A lone arginine sits among the aromatic and polar side chains of a mostly helical site on the target, a tetratricopeptide repeat protein from Alphaproteobacteria. The binder is a nanobody, numbered sequentially rather than by an antibody scheme. Every structure and binding outcome here is computed, not measured.

Target sequence: MKENKLVKVDKLIRERKIDEAQFELSKLGSEFYKNPEYLYLRGKIFYLNKLYYLAIDTLLIALEFEQNNKNYNLIAEIYDVLGNKELSKKFLNFNSRLMAANSLKDELSGIYRKNH

Starting nanobody: QVQLQESGGGLVQAGGSLTLSCAVSGLTFKRYNFGWFRQAPGKEREFVAAIIVVDGLKYYTDSVKGRFTISRDNAKNTVFLQMNSLKPEDTAVYYCAANPLKDWFGVVHPDGMDYWGQGTQVTVSS

Structure prediction before any mutation:
């Protein structure tokens, strides 16, 4: 149910219907305010409206609830647009660490299943 | 001290018009989004209209599109709701509300608003 509403917003963004995506996301109540996907979409729409520091702040809040590669990637992209290569690189590095950690978890899960 | 004070409500016949005003003080008017919400007896407070500080974007609930217009006057620190073609279903207490730019995506839902007025009654008779 909640995911269906967020999928609709994401689809509207992919279709370049940003104003519609903004309005649909704005209809959602407080049950979404701590949802990491909701916060990612807010940050994405802020970014598409060139509200770069609001986008970064929103994406950082999303990371407080769940670490996620797409949030790190988008923050890095925003800092690159802002001309801050050092911070862009730092956030790409956080993304790489998360990908490496997830790959290790998958390998360990596979080893455990094979030994059963 | 932030204050939002609504005025302009009253009794009007169906098909009539009213203009609601919301006088705002105690905040930097240009940095805030504003909305109008309404609450009929026994119902939850619902979204009517919002005006967003970014590019002056305006949102309306479906039932008022084409009949209501939200606007703002930065020189007077005042938000307006022009209500035309009023229907009995529009009868409610109307509230002005505000939130800062960072909470832009909260203007359509009551949970997203930081400051509220006391409300003004609008009654539309048959």
């Amino acid at each position: 149910m909640k995911e269906n509403k967020l999928v609709k917003v994401d689809k509207l963004i992919r279709e370049r219907k940003i104003d519609e995506a903004q309005f649909e996301l704005s209809k959602l109540g407080s049950e979404f305010y701590k949802n990491p996907e909701y916060l990612y979409l807010r940050g994405k729409i802020f970014y598409l409206n060139k509200l770069y520091y609001l986008a970064i702040d929103t994406l950082l809040i999303a990371l407080e609830f769940e670490q996620n590669n797409k949030n790190y990637n988008l923050i890095a992209e925003i800092y690159d647009v802002l001309g801050n290569k050092e911070l862009s690189k730092k956030f790409l590095n956080f993304n790489s660490r998360l990908m490496a950690a997830n790959s290790l978890k998958d390998e360990l899960s596979g080893i455990y299943r094979k030994n059963h | 001290q932030v204050q939002l004070q609504e005025s302009g409500g009253g009794l009007v016949q169906a098909g009539g018009s009213l203009t609601l005003s919301c006088a705002v003080s105690g905040l930097t008017f240009k940095r805030y989004n504003f909305g109008w919400f309404r609450q009929a007896p026994g119902k939850e407070r619902e979204f009517v209209a919002a005006i967003i500080v970014v590019d002056g974007l305006k949102y309306y609930t479906d039932s008022v599109k084409g009949r209501f217009t939200i606007s703002r006057d930065n020189a007077k620190n005042t938000v307006f709701l022009q209500m035309n073609s009023l229907k009995p279903e529009d009868t409610a207490v109307y509230y002005c509300a505000a939130n800062p730019l960072k909470d832009w995506f909260g203007v359509v839902h009551p949970d997203g608003m930081d400051y509220w007025g006391q409300g003004t009654q609008v009654t539309v008779s048959s």

Each variant makes substitutions in the parent sequence, the best design so far, and is compared with it. The starting nanobody has no reliably predicted position on the target.

## Variant 1

Could H109N cost the binder some of its grip on the target?

Result: Yes, the predicted grip loosens. Neither histidine nor asparagine at this CDR3 position gives a dependable model of the complex, so contacts cannot explain the loss. The parent sequence stays.

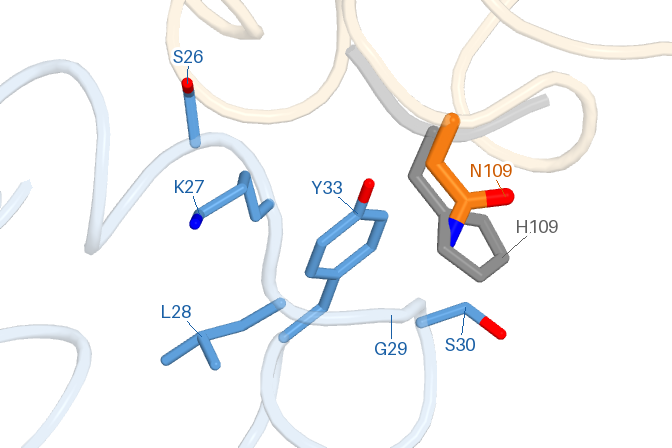
H109N near target S26, K27 and Y33, with the old side chain gray, the new one orange and target residues blue. Throughout, dashed lines are the polar contacts of just the one model drawn; some don't hold up in repeat predictions, and the text doesn't count them.

## Variant 2

Does the L101S variant still hold onto the target as well as before?

Result: Yes, about as well, by prediction. Swapping a greasy CDR3 side chain for a small polar one leaves the binder's placement uncertain, and the substitution is not kept.

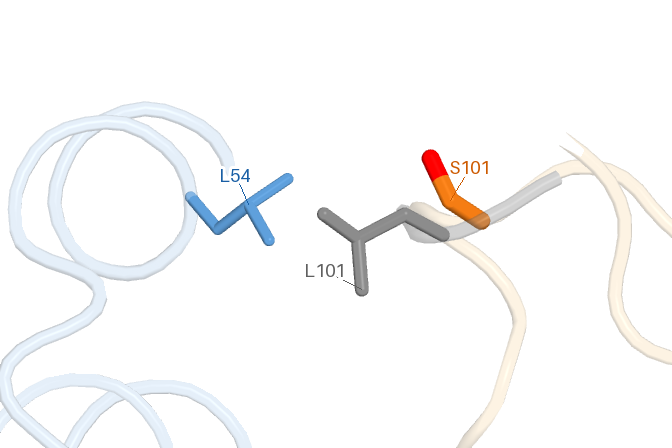
L101S beside target L54.

## Variant 3

Should Y59W+D111E be avoided?

Result: Yes, predicted binding drops. Both side chains grow, one in CDR2 and one in CDR3, but with no trustworthy pose and no separate test here, neither can be blamed. Both are discarded.

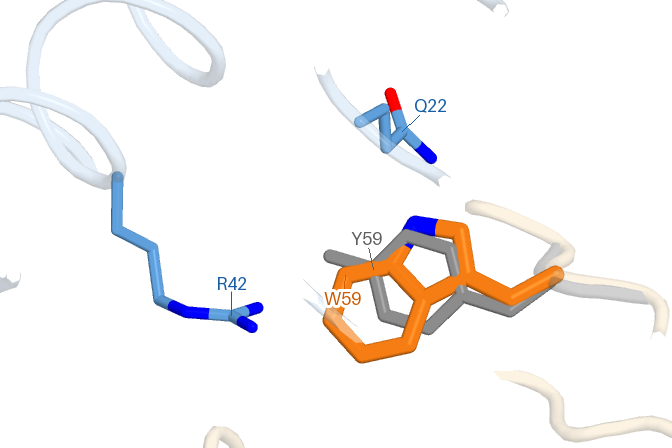
Y59W with target Q22 and R42, the old binder laid onto the new pose.

## Variant 4

How would H109T change the binder's engagement with the target?

Result: It weakens the modelled engagement. Like asparagine, threonine puts a smaller polar group in place of the ring, and the pose remains unsettled. Histidine stays.

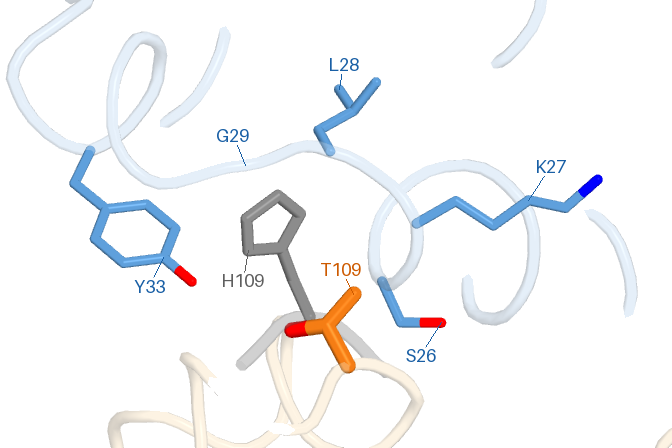
H109T near target S26, K27 and Y33.

## Variant 5

Is the W104F+V108A variant worth pursuing for binding?

Result: Yes, it is predicted to bind far better. With two smaller side chains in CDR3, a credible pose appears. Binder F104 rests against target Q22 and F46, while binder A108 nestles against target F23, S26 and K27 and forms a backbone-to-backbone hydrogen bond with S26. Less bulk may let the loop lie closer, though the credit belongs to the pair. This becomes the parent sequence.

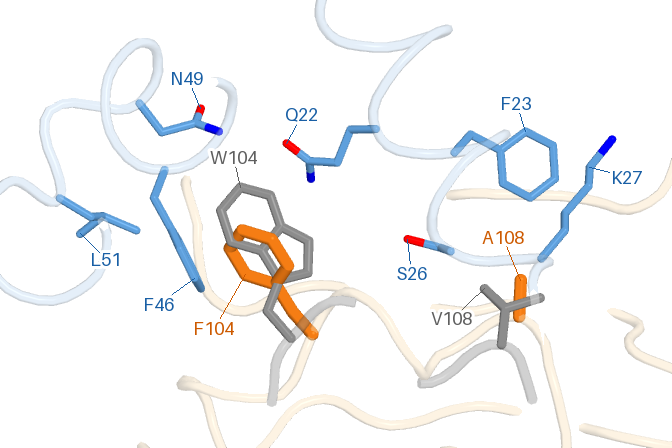
W104F+V108A among target Q22, F23, S26, K27 and F46.

## Variant 6

Could G112L cost the binder some of its grip?

Result: Yes, the predicted grip loosens sharply. Binder G112, in CDR3, only grazes target Y33, and with leucine there the pose becomes unreliable. The loop may need glycine's flexibility or lack room for a side chain. Glycine stays.

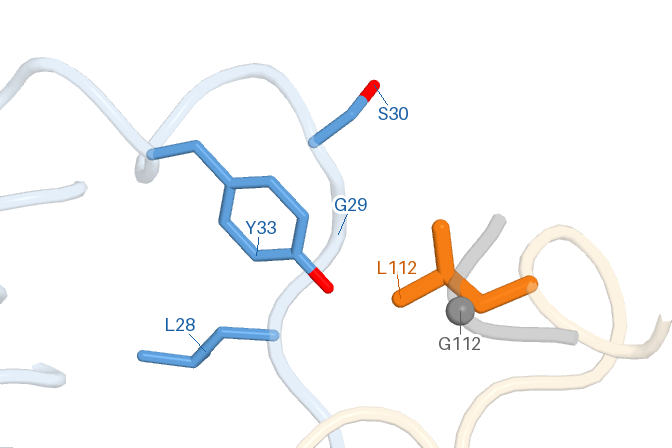
G112L near target G29, S30 and Y33.

## Variant 7

Does the A108T variant hold on as well as before?

Result: No, it is expected to hold on far less well. Alanine fits against target F23, S26 and K27, whereas threonine yields no convincing pose. Its branched side chain probably crowds the spot where the two backbones hydrogen-bond. Alanine is retained.

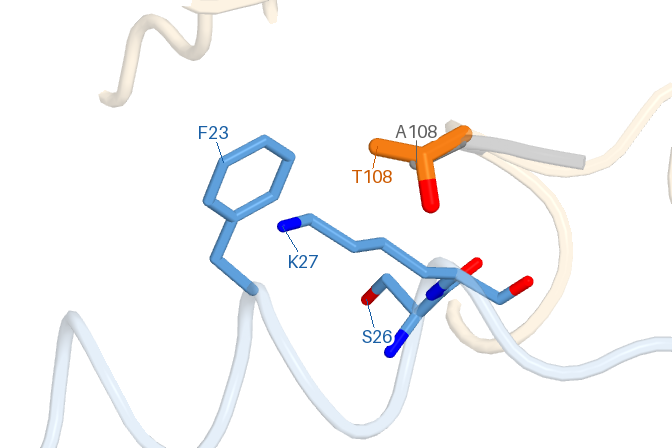
A108T with target F23, S26 and K27, the variant laid onto the earlier pose.

## Variant 8

Should D111E be avoided on its own?

Result: Yes, predicted binding drops steeply. Binder D111 lies against target G29 and S30 and hydrogen-bonds to the backbone and side chain of S30. Glutamate keeps those bonds and remains near the like charge of target E31, but loses the G29 contact. The extra length may spoil a close fit, though the contacts change little for so large a loss. It is not kept.

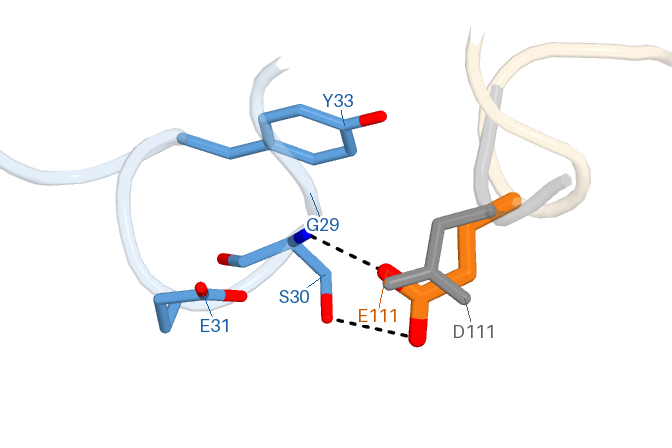
D111E beside target G29, S30 and E31.

## Variant 9

How would F104R+V107G change engagement with the target?

Result: It greatly weakens predicted engagement. Binder residue 104 leaves target Q22 and F46 and, as arginine, meets Y33, while residue 107 just brushes target S26 either way. Binder V54 picks up target L51, and binder F105 loses target L25. A charged side chain plausibly suits the F46 surface poorly, but the glycine may also contribute. Neither is carried forward.

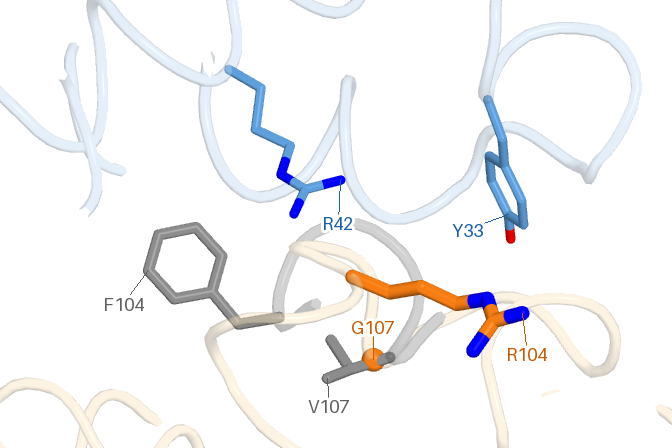
F104R+V107G with target Y33 and R42, the old binder laid onto the new pose.

## Variant 10

Is the G106R variant worth pursuing?

Result: Yes, it binds better in the prediction. Glycine at this CDR3 position hardly reaches target S26 and Y33, whereas arginine lies against Y33, despite the nearby positive charge of target R42.

The loop's other contacts shift too. Binder F105 and H109 gain backbone hydrogen bonds with target S26, and binder F104 gains target I45. Meanwhile F105 loses target L25 and I45, and binder K102 loses its backbone bond to R42. The gains apparently outweigh the costs, and G106R joins the parent sequence.

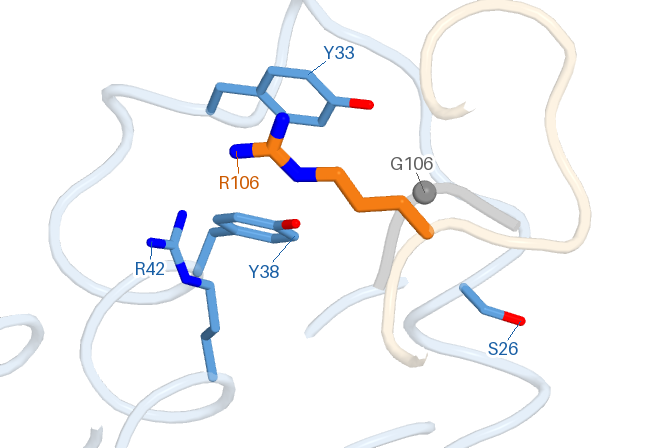
G106R among target S26, Y33, Y38 and R42.

## Variant 11

Could F104L cost the binder some of its grip?

Result: Yes, the modelled grip loosens. The phenylalanine now spans target Q22, I45, F46, N49 and L51, while leucine reaches only F46. Binder F105 takes up Q22 and I45 but loses its backbone bond to target S26, and binder G112 gains a hydrogen bond to target Y33. Leucine seems too small to cover this patch, and phenylalanine stays.

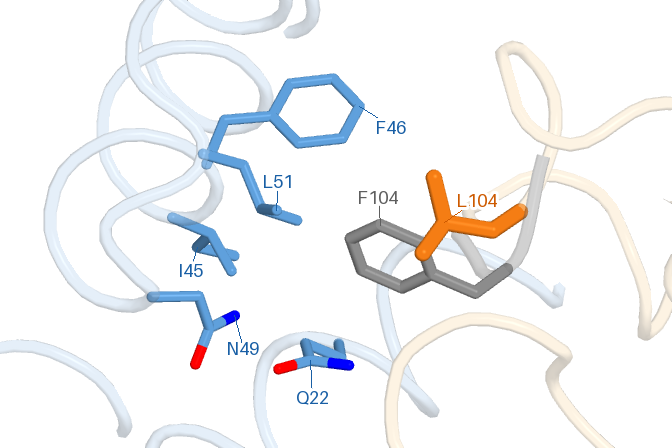
F104L facing target Q22, I45, F46, N49 and L51.

## Variant 12

Does the L57I+A108V variant hold on as well as before?

Result: No, its predicted hold is far weaker. In the parent sequence, CDR2 residue L57 touches target D19 and A108 sits against target F23, S26 and K27; the variant has no dependable pose. Valine branches like threonine, making position 108 the likelier cause, although L57I is not tested alone. Both are dropped.

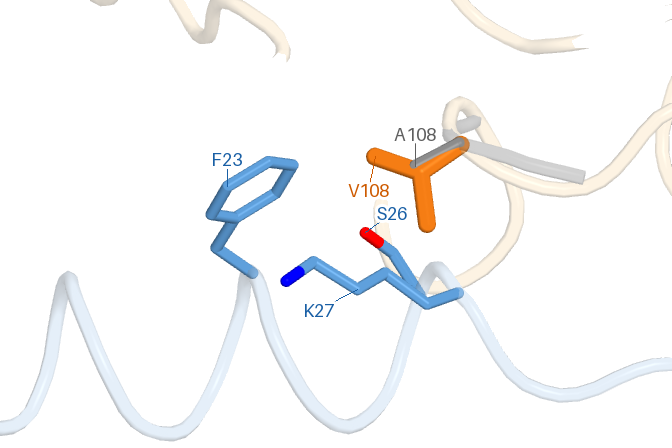
A108V with target F23, S26 and K27, the variant laid onto the earlier pose.

## Variant 13

Should D111N be avoided?

Result: Yes, computed binding drops. Asparagine removes the like charge near target E31, keeps the hydrogen bonds to S30 and touches Y33, so the loss is not obvious from the contacts. Like glutamate, however, it gives up target G29, which hints that aspartate's exact fit matters. D111 stays.

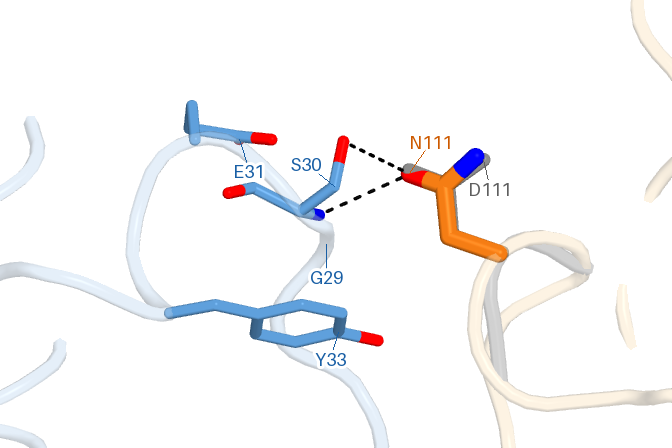
D111N beside target G29, S30, E31 and Y33.

## Variant 14

How would Y59E change engagement with the target?

Result: It weakens predicted engagement severely. Binder Y59 hydrogen-bonds to target Q22 and leans on F23, and with glutamate the placement becomes uncertain. A short acidic side chain probably cannot replace both the ring's surface and the hydroxyl's reach. Tyrosine is kept.

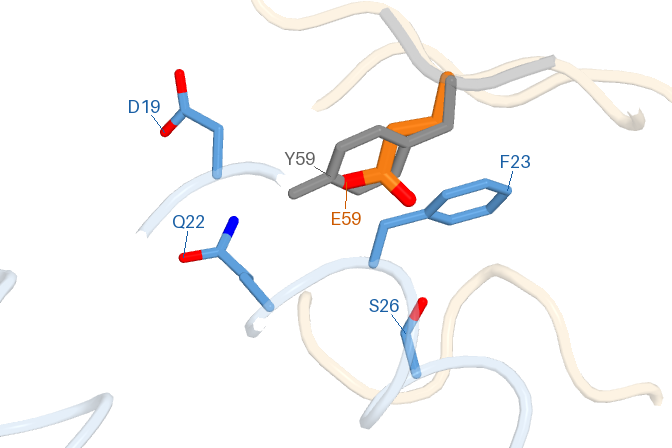
Y59E near target D19, Q22 and F23, the variant laid onto the earlier pose.

## Variant 15

Is the L57D+F104Y variant worth pursuing?

Result: No, it is predicted to bind worse. Aspartate replaces the leucine's contact with target D19 by a like charge close to it. Tyrosine keeps target Q22, F46 and L51 and hydrogen-bonds to N49, but loses I45; binder G112 also gains a bond to target Y33. Repulsion is a plausible cause, but the two effects cannot be separated. The parent sequence stands.

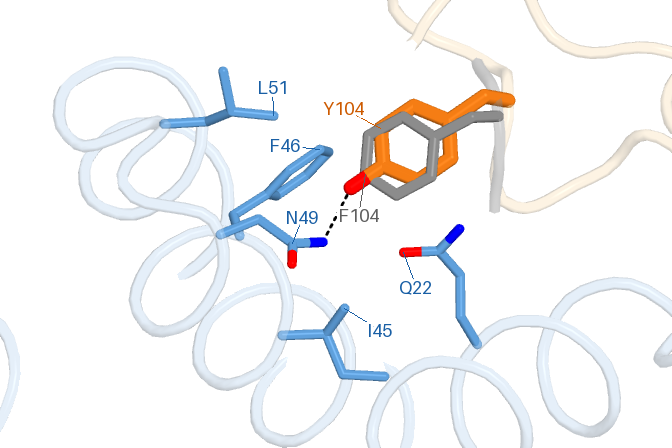
F104Y facing target Q22, I45, F46, N49 and L51.

## Variant 16

Could F105L cost the binder some of its grip?

Result: No, the predicted grip tightens. Phenylalanine at this CDR3 position contacts target R42 and F46 and makes a backbone bond with S26. Leucine gives up that bond but adds target Q22, L25 and I45, taking over I45 from binder F104.

Binder D103 now forms a salt bridge with target R42, while binder K102 regains its backbone bond to R42 and touches target L54. The more compact side chain seems to settle better between the helices, and it is kept.

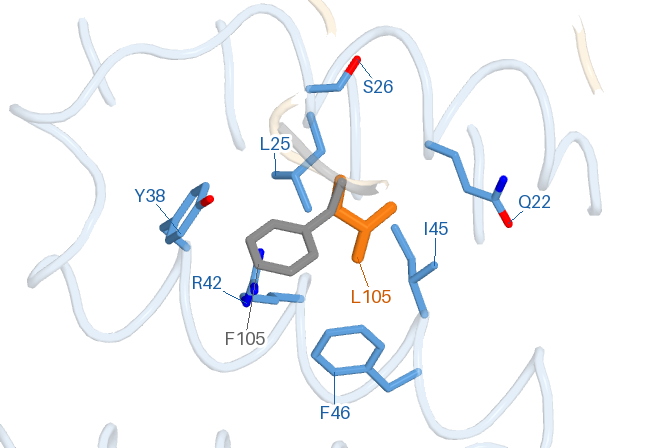
F105L among target Q22, L25, R42, I45 and F46.

## What the target favors

The best design carries W104F+F105L+G106R+V108A. It has a confidently modelled interface and is predicted to bind far better than the start.

Final nanobody: QVQLQESGGGLVQAGGSLTLSCAVSGLTFKRYNFGWFRQAPGKEREFVAAIIVVDGLKYYTDSVKGRFTISRDNAKNTVFLQMNSLKPEDTAVYYCAANPLKDFLRVAHPDGMDYWGQGTQVTVSS

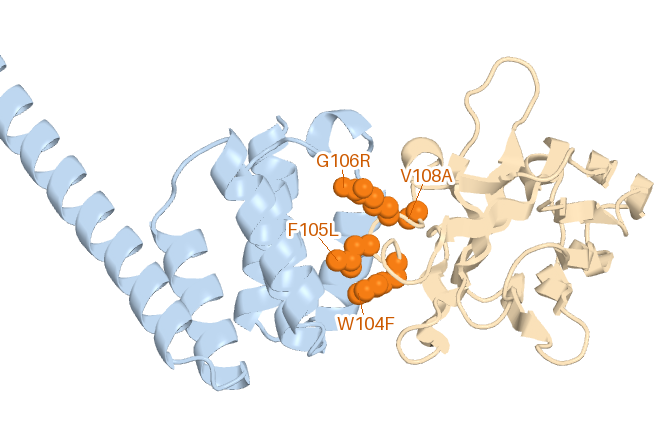
The final complex, with the target pale blue, the binder pale orange and side chains that differ from the start as orange spheres.

The predictions favor an interface carried mainly by CDR3. Binder F104 and L105 cover the hydrophobic surface around target F46, with a phenyl ring preferred at 104 and leucine at 105. Binder R106 lies against target Y33 and hydrogen-bonds to Y38, while binder D103 pairs with target R42. Small A108 and its neighbor H109 bring the binder's backbone against target S26, and D111 grips target S30. Outside CDR3, binder Y59 and framework F47 meet target F23, and binder L57 touches target D19.

The same predictions argue against branched side chains at binder position 108, bulk at 112, leucine at 104, glutamate or asparagine at 111, and glutamate at 59. Arginine at 104 and aspartate at 57 are also suspect, though each is tested only as part of a pair.